Biochemist: The target is the ribosome-associated translation inhibitor RaiA, from Bacteroidota.

Target sequence: MRLRIICDSELILQEFFKFNNTIKNIFMKYTDNISGIKINIEAVDISIGDDVRDTIGKVITRLSRFYDRIEWADIYLEDKKDKSTKQKQVSIRLGIPGNDPFASDYGDDFHALLTSVEDKLQKQLERR

Starting minibinder sequence: MKELLKFAREFQRDNIKLLKKMKKIRKKLNRNKGKIPRKEYRAFSDSMEEVIEIILEIAEKLMELLEEALKEEEEAAQ

Predicted starting complex, target first:
């Protein structure tokens, strides 16, 4: 009998539990250090899986082999789930002596976007 | 208990609105990230994260109070 009747206080508690979990997922910020490079990752409205984080690590590692004075990298990921086209965005800013190269792109796949942004950054680093 | 539930519901409602506004502002800032100096962007992003962490801390403490109050009512009814 009790299981068929949920009082107002128990319903509110369940809704509050969901609210707390929503807060935890609204701003996802990850930090890491790869070969002395400080990695800051920000994600909005998404939880970044291990596969995307691994790809970020590989991108930064490849850029570091191309240019050995990268001090930090700021990566931003967004998923505009209420849009039908170019729902995802990736941007990366690199900290190097003298300036901060920046690139971004929009599309439908984070892995492809990370590769596209890597290529744009590599071209900027070639001009140093 | 009744007042605590009312406060919790109001807290949730008001902060859902705030969080939606903060998310919208963050997305607008990110669209202009390349035009904003890194220091200023980071300071704003860190401040928004701090506000969210404070909201979550209060929400978790309020959740604990609600759970304890419900437990005490259930024990008194037994």
């Amino acid at each position: 009998m009790r299981l068929r009747i949920i009082c107002d206080s128990e319903l509110i508690l369940q809704e509050f539990f969901k609210f707390n979990n929503t807060i935890k997922n609204i701003f996802m910020k990850y930090t890491d250090n790869i070969s002395g490079i400080k990695i800051n990752i920000e994600a909005v409205d998404i939880s970044i899986g291990d596969d995307v984080r691994d790809t970020i690590g590989k991108v930064i590692t490849r850029l570091s082999r191309f240019y050995d004075r990268i001090e930090w990298a700021d990566i931003y990921l967004e998923d505009k789930k209420d849009k039908s086209t170019k729902q995802k965005q990736v941007s990366i800013r690199l900290g190097i002596p003298g300036n901060d190269p920046f690139a971004s792109d929009y599309g439908d796949d984070f892995h492809a976007l990370l590769t596209s942004v890597e290529d744009k950054l590599q071209k900027q680093l070639e001009r140093r | 208990m009744k007042e605590l539930l009312k406060f919790a519901r109001e807290f949730q409602r008001d902060n859902i609105k705030l969080l939606k506004k903060m998310k919208k502002i963050r997305k607008k800032l990110n669209r202009n990230k390349g035009k904003i100096p890194r220091k200023e962007y980071r300071a704003f992003s860190d401040s928004m994260e701090e506000v969210i962490e404070i909201i979550l801390e209060i929400a978790e403490k309020l959740m604990e109070l609600l759970e304890e109050a419900l437990k005490e009512e259930e024990e008194a009814a037994q």

Structural biologist: The structures and their binding outcomes are all computed predictions, not measurements.

Biochemist: Binder Arg38, in helix 2, lies against target Trp72 and Arg93 and forms a salt bridge with Asp74. Is the p.Arg38Ser variant predicted to outperform the starting sequence at binding?

Structural biologist: No, it underperforms, and no reliable bound arrangement emerges. Serine probably lacks the reach and charge this site needs.

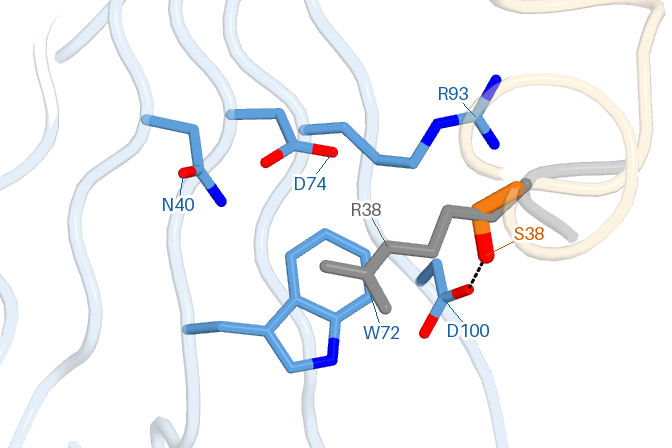
The p.Arg38Ser site, with the old side chain gray, the new one orange, and target residues including Trp72, Asp74 and Arg93 blue. Throughout, dashed lines are the polar contacts of just the one model drawn; a bond that most other predictions lack is treated as absent in the text.

Biochemist: Binder Met63, in helix 2, touches target Leu13, Phe16 and Phe17. Hypothetically, would p.Met63Ile make binding worse or better?

Structural biologist: Worse, by prediction. The placement is too uncertain to read contacts, but the shorter, branched isoleucine may fit this hydrophobic patch poorly.

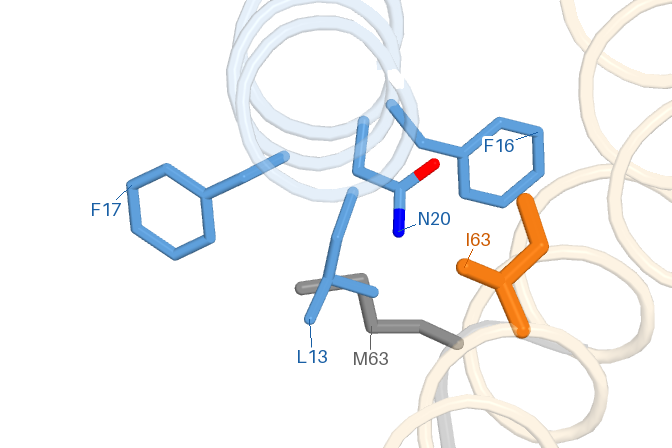
The p.Met63Ile variant laid onto the earlier pose, beside target Leu13, Phe16 and Phe17.

Biochemist: Binder Arg26, in helix 1, pairs with target Glu42 and touches Phe27 and Val44; binder Ile52, in helix 2, meets target Ile26 and Phe27. Does p.Arg26Lys/p.Ile52Phe impair binding?

Structural biologist: Yes, predicted binding is severely impaired, with no dependable pose. Lysine may pair less well, or phenylalanine may crowd the interface; I cannot separate the two.

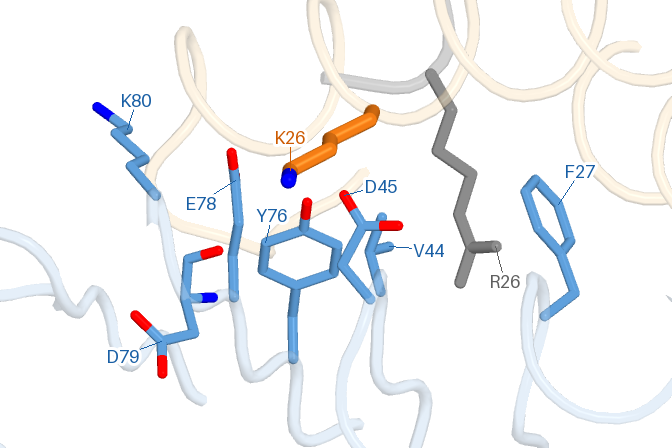
The p.Arg26Lys substitution laid onto the earlier pose, near target Phe27, Val44 and Tyr76.

Biochemist: Binder Lys33, late in helix 1, touches target Phe102 and hydrogen-bonds through its backbone to target Arg93. Binder Met63 again faces its hydrophobic patch. Does p.Lys33Met/p.Met63Phe outperform the parent sequence?

Structural biologist: Yes, by a wide predicted margin, and it becomes the parent sequence. Met33 keeps lysine's contacts and adds packing against target Asp74 and Arg93, while Phe63 meets target Leu13, Phe16 and Phe17. Elsewhere, binder Arg31 gains a salt bridge to target Glu78, though binder Lys27 loses its bridge to target Asp45. Better nonpolar packing is plausible at either substituted position, so neither gets sole credit.

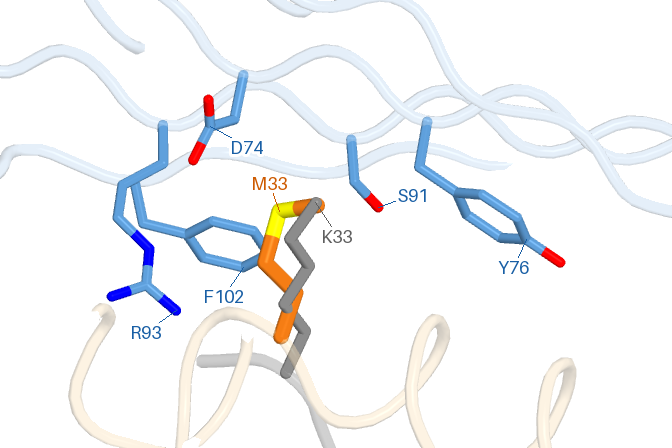
The p.Lys33Met site with target Asp74, Tyr76, Arg93 and Phe102.

Biochemist: Binder Asn30 rests on target Tyr76, and binder Arg38 engages target Trp72, Asp74 and Arg93. Would p.Asn30Asp/p.Arg38Trp make binding worse or better?

Structural biologist: Worse, in the model. Asp30 still touches Tyr76, but Trp38 keeps only Trp72. Losing the Asp74 salt bridge would fit the serine result too, although the new charge at position 30 may contribute.

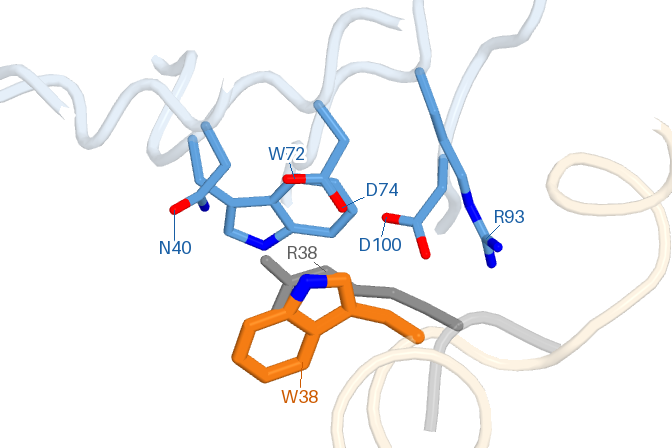
The p.Arg38Trp site with target Trp72, Asp74 and Arg93.

Biochemist: Binder Asn15, in helix 1, only grazes target Phe19. Does p.Asn15Ser impair binding?

Structural biologist: No, it improves predicted binding and is carried forward. Ser15 settles against Phe19, while binder Phe11 loses contact with that ring. A smaller side chain may let the ring approach more comfortably.

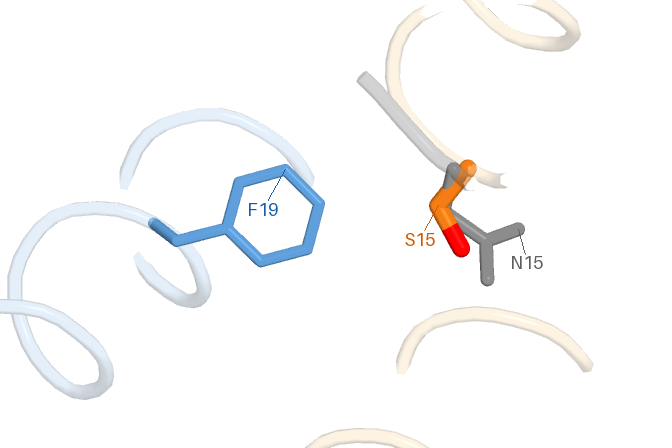
The p.Asn15Ser site with target Phe19.

Biochemist: Binder Ala8 touches target Phe16, and binder Phe63 covers target Leu13, Phe16 and Phe17. Does p.Ala8Ile/p.Phe63Trp outperform the new parent sequence?

Structural biologist: No, it is predicted to underperform. Ile8 has no consistent partner, and Trp63 exchanges target Phe17 for Ile12. Either larger residue may be too bulky for the space around Phe16.

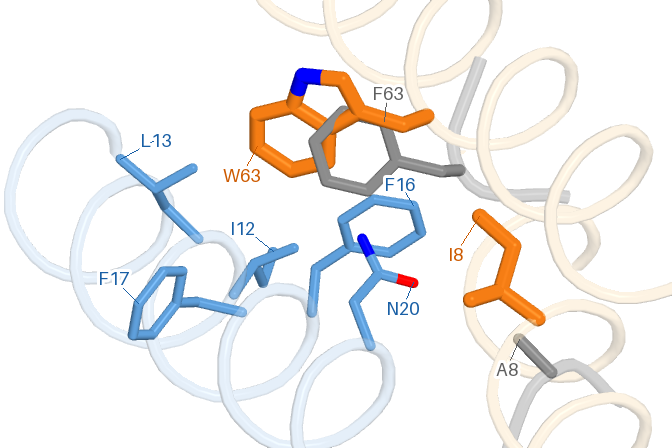
The p.Ala8Ile/p.Phe63Trp sites with target Ile12, Leu13, Phe16 and Phe17.

Biochemist: Binder Met22 leans on target Phe27; binder Met33 now contacts target Asp74, Tyr76, Arg93 and Phe102. Would p.Met22Phe/p.Met33Gln be worse or better?

Structural biologist: Much worse, as computed. Phe22 still meets Phe27, but Gln33 retains only Phe102 and the backbone bond to Arg93. A polar amide may replace methionine poorly on these strands, though position 22 could share the blame.

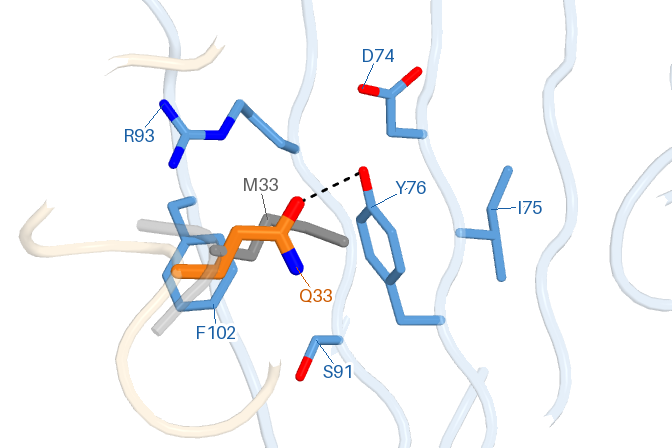
The p.Met33Gln site with target Asp74, Tyr76, Arg93 and Phe102.

Biochemist: Binder Lys23 lies along target Ile26 and Val44 and pairs with Asp45, while binder Met48 touches target Phe27. Does p.Lys23Pro/p.Met48Pro impair binding?

Structural biologist: Yes, modelled binding is greatly impaired. The binder shifts, with Pro23 against target Ile23, Ile26 and Phe27 and Pro48 lacking a stable contact. Proline cannot donate a backbone hydrogen bond, so it probably distorts one or both helices.

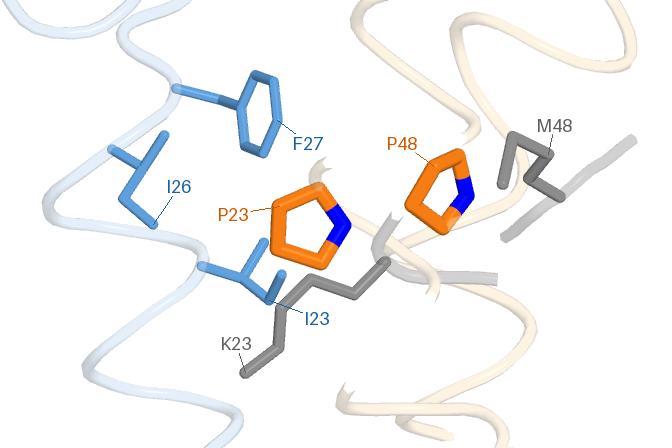
The p.Lys23Pro/p.Met48Pro sites near target Ile23, Ile26 and Phe27, with the old binder laid onto the new pose.

Biochemist: In binder helix 2, Leu66 touches target Phe16 and Glu67 touches target Leu13. Does p.Leu66Tyr/p.Glu67Lys outperform the parent sequence?

Structural biologist: No, it is expected to underperform. Tyr66 meets target Ile12 instead, and Lys67 makes no lasting contact. Binder Leu5 and Ala8 also leave Phe16, so poorer coverage of that ring may be the cost.

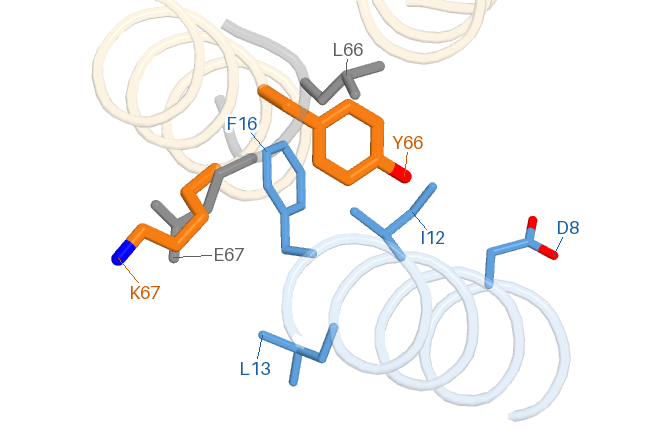
The p.Leu66Tyr/p.Glu67Lys sites with target Ile12, Leu13 and Phe16.

Biochemist: Binder Met48 sits against target Phe27, whereas binder Glu60 just brushes target Asn20 and Lys24. Would p.Met48Leu/p.Glu60Ile make binding worse or better?

Structural biologist: Worse, the prediction says. Leu48 loses Phe27, and Ile60 hardly reaches Asn20. Methionine's extra length may matter, although this step does not isolate it.

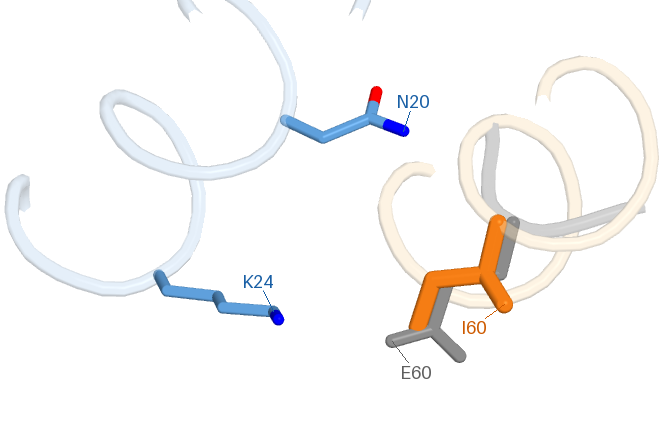
The p.Glu60Ile site near target Asn20 and Lys24, with the old binder laid onto the new pose.

Biochemist: Binder Gln12 contacts target Phe16 and Phe19; binder Gly34 skims target Arg93 and Phe102. Does p.Gln12Phe/p.Gly34Glu impair binding?

Structural biologist: Yes, computed binding is impaired. Phe12 touches both rings and target Glu15, and Glu34 rests on Phe102, so the local contacts do not explain it. Losses nearby may, including the salt bridge from binder Arg9 to Glu15.

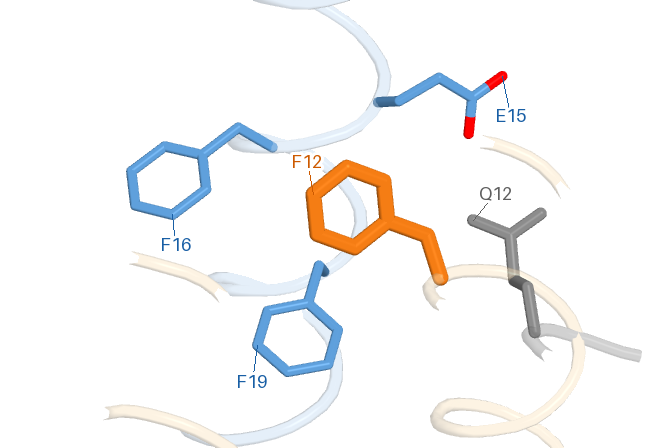
The p.Gln12Phe site with target Glu15, Phe16 and Phe19.

Biochemist: Binder Arg42 pairs with target Glu42 and Asp74, close to the like-charged Lys29. Binder Phe63 occupies the target's Leu13, Phe16 and Phe17 patch. Does p.Arg42Lys/p.Phe63Ser outperform the parent sequence?

Structural biologist: No, it underperforms in the prediction. Lys42 holds no steady partner, and Ser63 trades the patch for a hydrogen bond to target Asn20. Lost salt bridges, lost hydrophobic burial or both could be responsible.

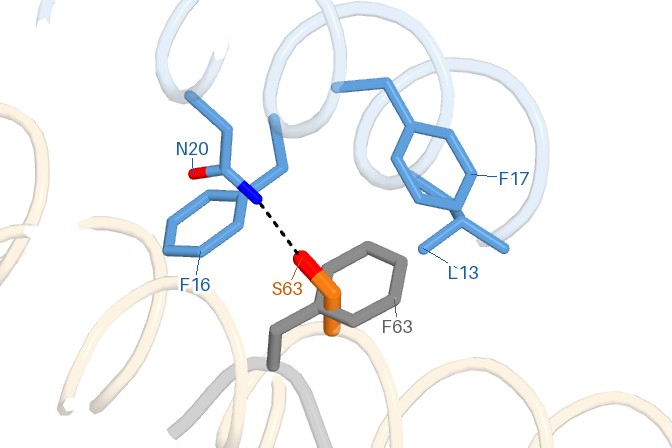
The p.Phe63Ser site with target Leu13, Phe16, Phe17 and Asn20.

Biochemist: With binder Gln12 spanning target Phe16 and Phe19, would p.Gln12Ile alone be worse or better?

Structural biologist: Worse, as modelled. The isoleucine touches target Glu15 instead of either ring, and binder Arg9 loses its salt bridge. Branching near the backbone may suit this space badly.

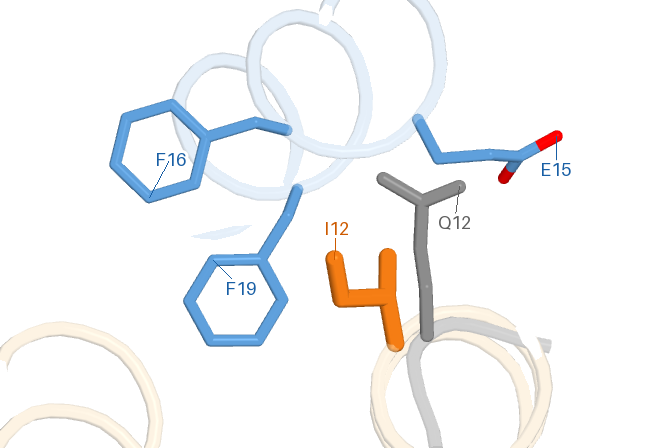
The p.Gln12Ile site near target Glu15, Phe16 and Phe19, with the old binder laid onto the new pose.

Biochemist: Does p.Gln12Asn, which shortens the binder's amide side chain at those same rings, impair binding?

Structural biologist: Yes, predicted binding is impaired. Asn12 keeps only target Phe19, and binder Arg9 again parts from target Glu15. Taken together, the replacements suggest that glutamine's length and slim shape both matter.

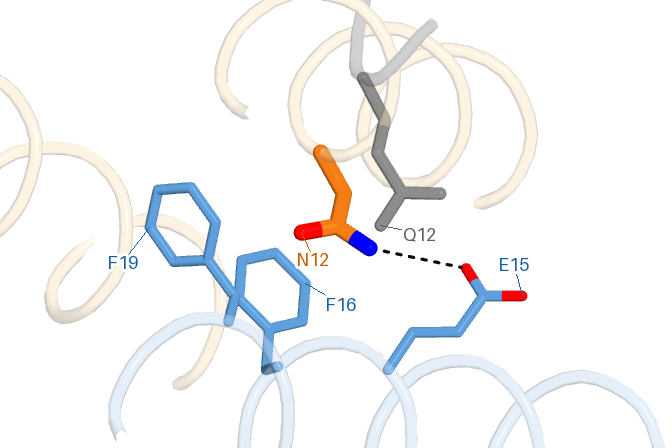
The p.Gln12Asn site with target Glu15, Phe16 and Phe19.

Biochemist: Binder Leu19 touches target Phe19 and Ile26, and binder Leu66 touches target Phe16. Does p.Leu19Phe/p.Leu66Lys outperform the parent sequence?

Structural biologist: No, it is computed to underperform. The new phenylalanine meets target Ile23 and Phe27, while Lys66 touches target Ile12 and pairs with Glu15. These contacts apparently fail to compensate for the leucines' original packing.

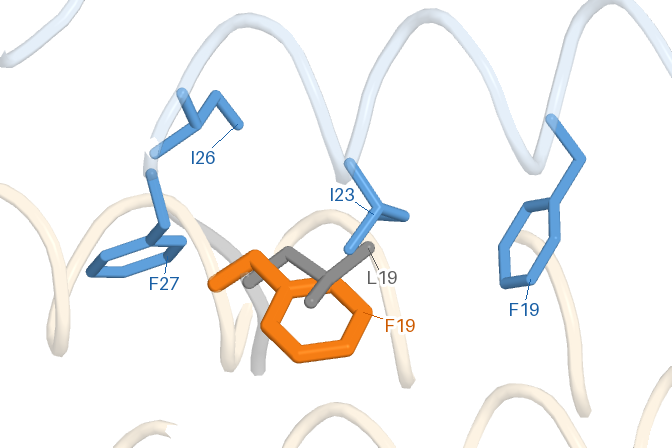
The p.Leu19Phe site with target Phe19, Ile23, Ile26 and Phe27.

Biochemist: Binder Lys23 contacts target Ile26 and Val44 and bridges to Asp45; the backbone of binder Ala59 hydrogen-bonds to target Asn20. Would p.Lys23Leu/p.Ala59Asp make binding worse or better?

Structural biologist: Better, by prediction, and both substitutions join the parent sequence. Leu23 touches Ile26 and Asp45 without the salt bridge, and Asp59 lies against target Phe16 and Phe19. Binder Ile16 and Leu19 gain target Thr22 and Ile23, respectively, although binder Leu5, Ala8 and Gln12 leave Phe16. Leucine may suit the nonpolar Ile26, but aspartate beside aromatic rings offers no obvious advantage, and neither substitution is isolated.

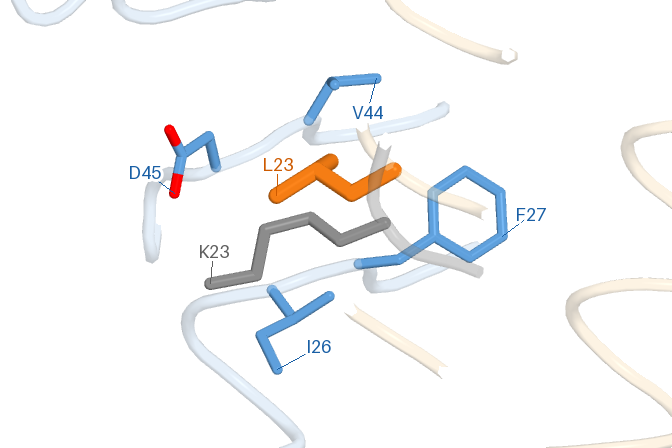
The p.Lys23Leu site with target Ile26, Phe27, Val44 and Asp45.

Biochemist: Binder Leu23 now meets target Ile26 and Asp45, and binder Asp59 meets target Phe16 and Phe19. Does p.Leu23Pro/p.Asp59Pro impair binding?

Structural biologist: Yes, expected binding falls sharply. The binder repositions, leaving Pro23 on target Ile26 and Phe27 and Pro59 on Phe16, while binder Gln12 and Ser15 lose target Phe19. Helix distortion is again the likely cause.

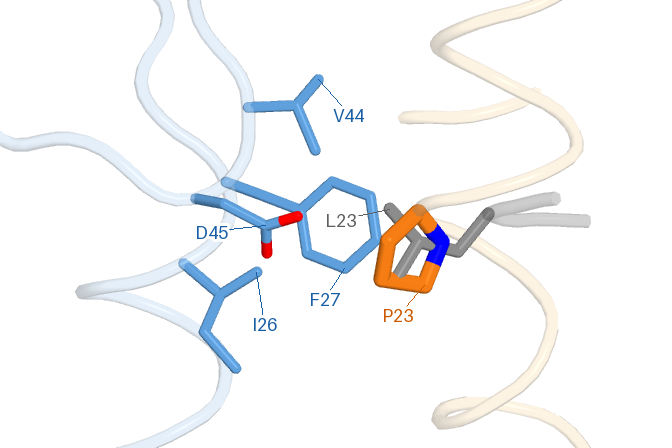
The p.Leu23Pro site near target Ile26, Phe27 and Asp45, with the old binder laid onto the new pose.

Biochemist: Binder Leu23 touches target Ile26 and Asp45, while binder Arg26 pairs with target Glu42 and touches Val44. Does p.Leu23Ile/p.Arg26Ile outperform the parent sequence?

Structural biologist: No, it underperforms in the model. Isoleucine at binder position 23 contacts target Ile26, Phe27 and Val44, but the one at 26 scarcely reaches target Val44 and Tyr76. The missing Glu42 salt bridge is a plausible cause, though unproven.

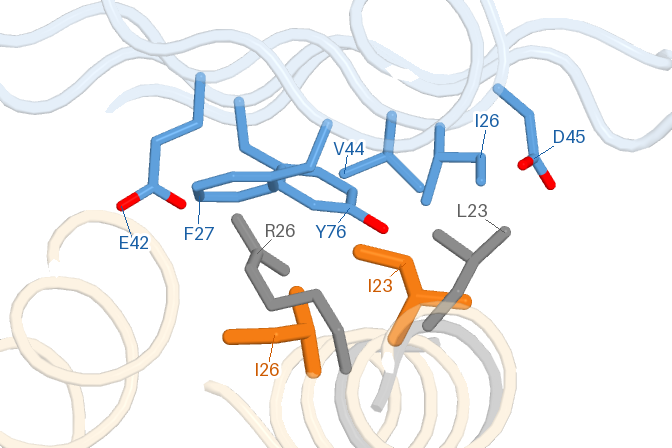
The p.Leu23Ile/p.Arg26Ile sites with target Ile26, Phe27, Glu42 and Val44.

Biochemist: Which design ranks highest overall?

Structural biologist: The one carrying p.Asn15Ser/p.Lys23Leu/p.Lys33Met/p.Ala59Asp/p.Met63Phe. It is predicted to bind far better than the start, with a confidently modelled interface.

Its sequence: MKELLKFAREFQRDSIKLLKKMLKIRKKLNRNMGKIPRKEYRAFSDSMEEVIEIILEIDEKLFELLEEALKEEEEAAQ

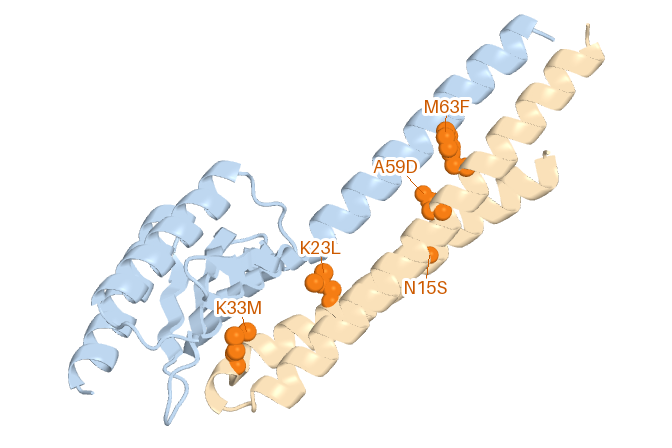
The whole final complex, with the target pale blue, the binder pale orange and side chains that differ from the start as orange spheres.

Biochemist: What does this target want from a binder?

Structural biologist: Along the target's helical face, the predictions favor well-fitted, mostly nonpolar packing. Binder Phe63 and Leu66 cover target Phe16, while binder Leu19, Leu23, Met48 and Ile52 cover target Ile23, Ile26 and Phe27. Beside target Phe19, they favor a small serine at binder position 15 and a slender glutamine at 12.

On the target's strands, they favor binder Arg38 and Arg42 near target Asp74, binder Arg26 near target Glu42, and a flexible, nonpolar methionine at binder position 33 against target Tyr76 and Phe102. The preferences at binder positions 12, 15 and 38 have support from single substitutions; most others rest on paired changes and are less certain.

The variants predicted to fare worse suggest what to avoid: replacing those arginines, even with lysine; glutamine at binder position 33; isoleucine, serine or tryptophan at 63; and especially prolines within the binder's helices.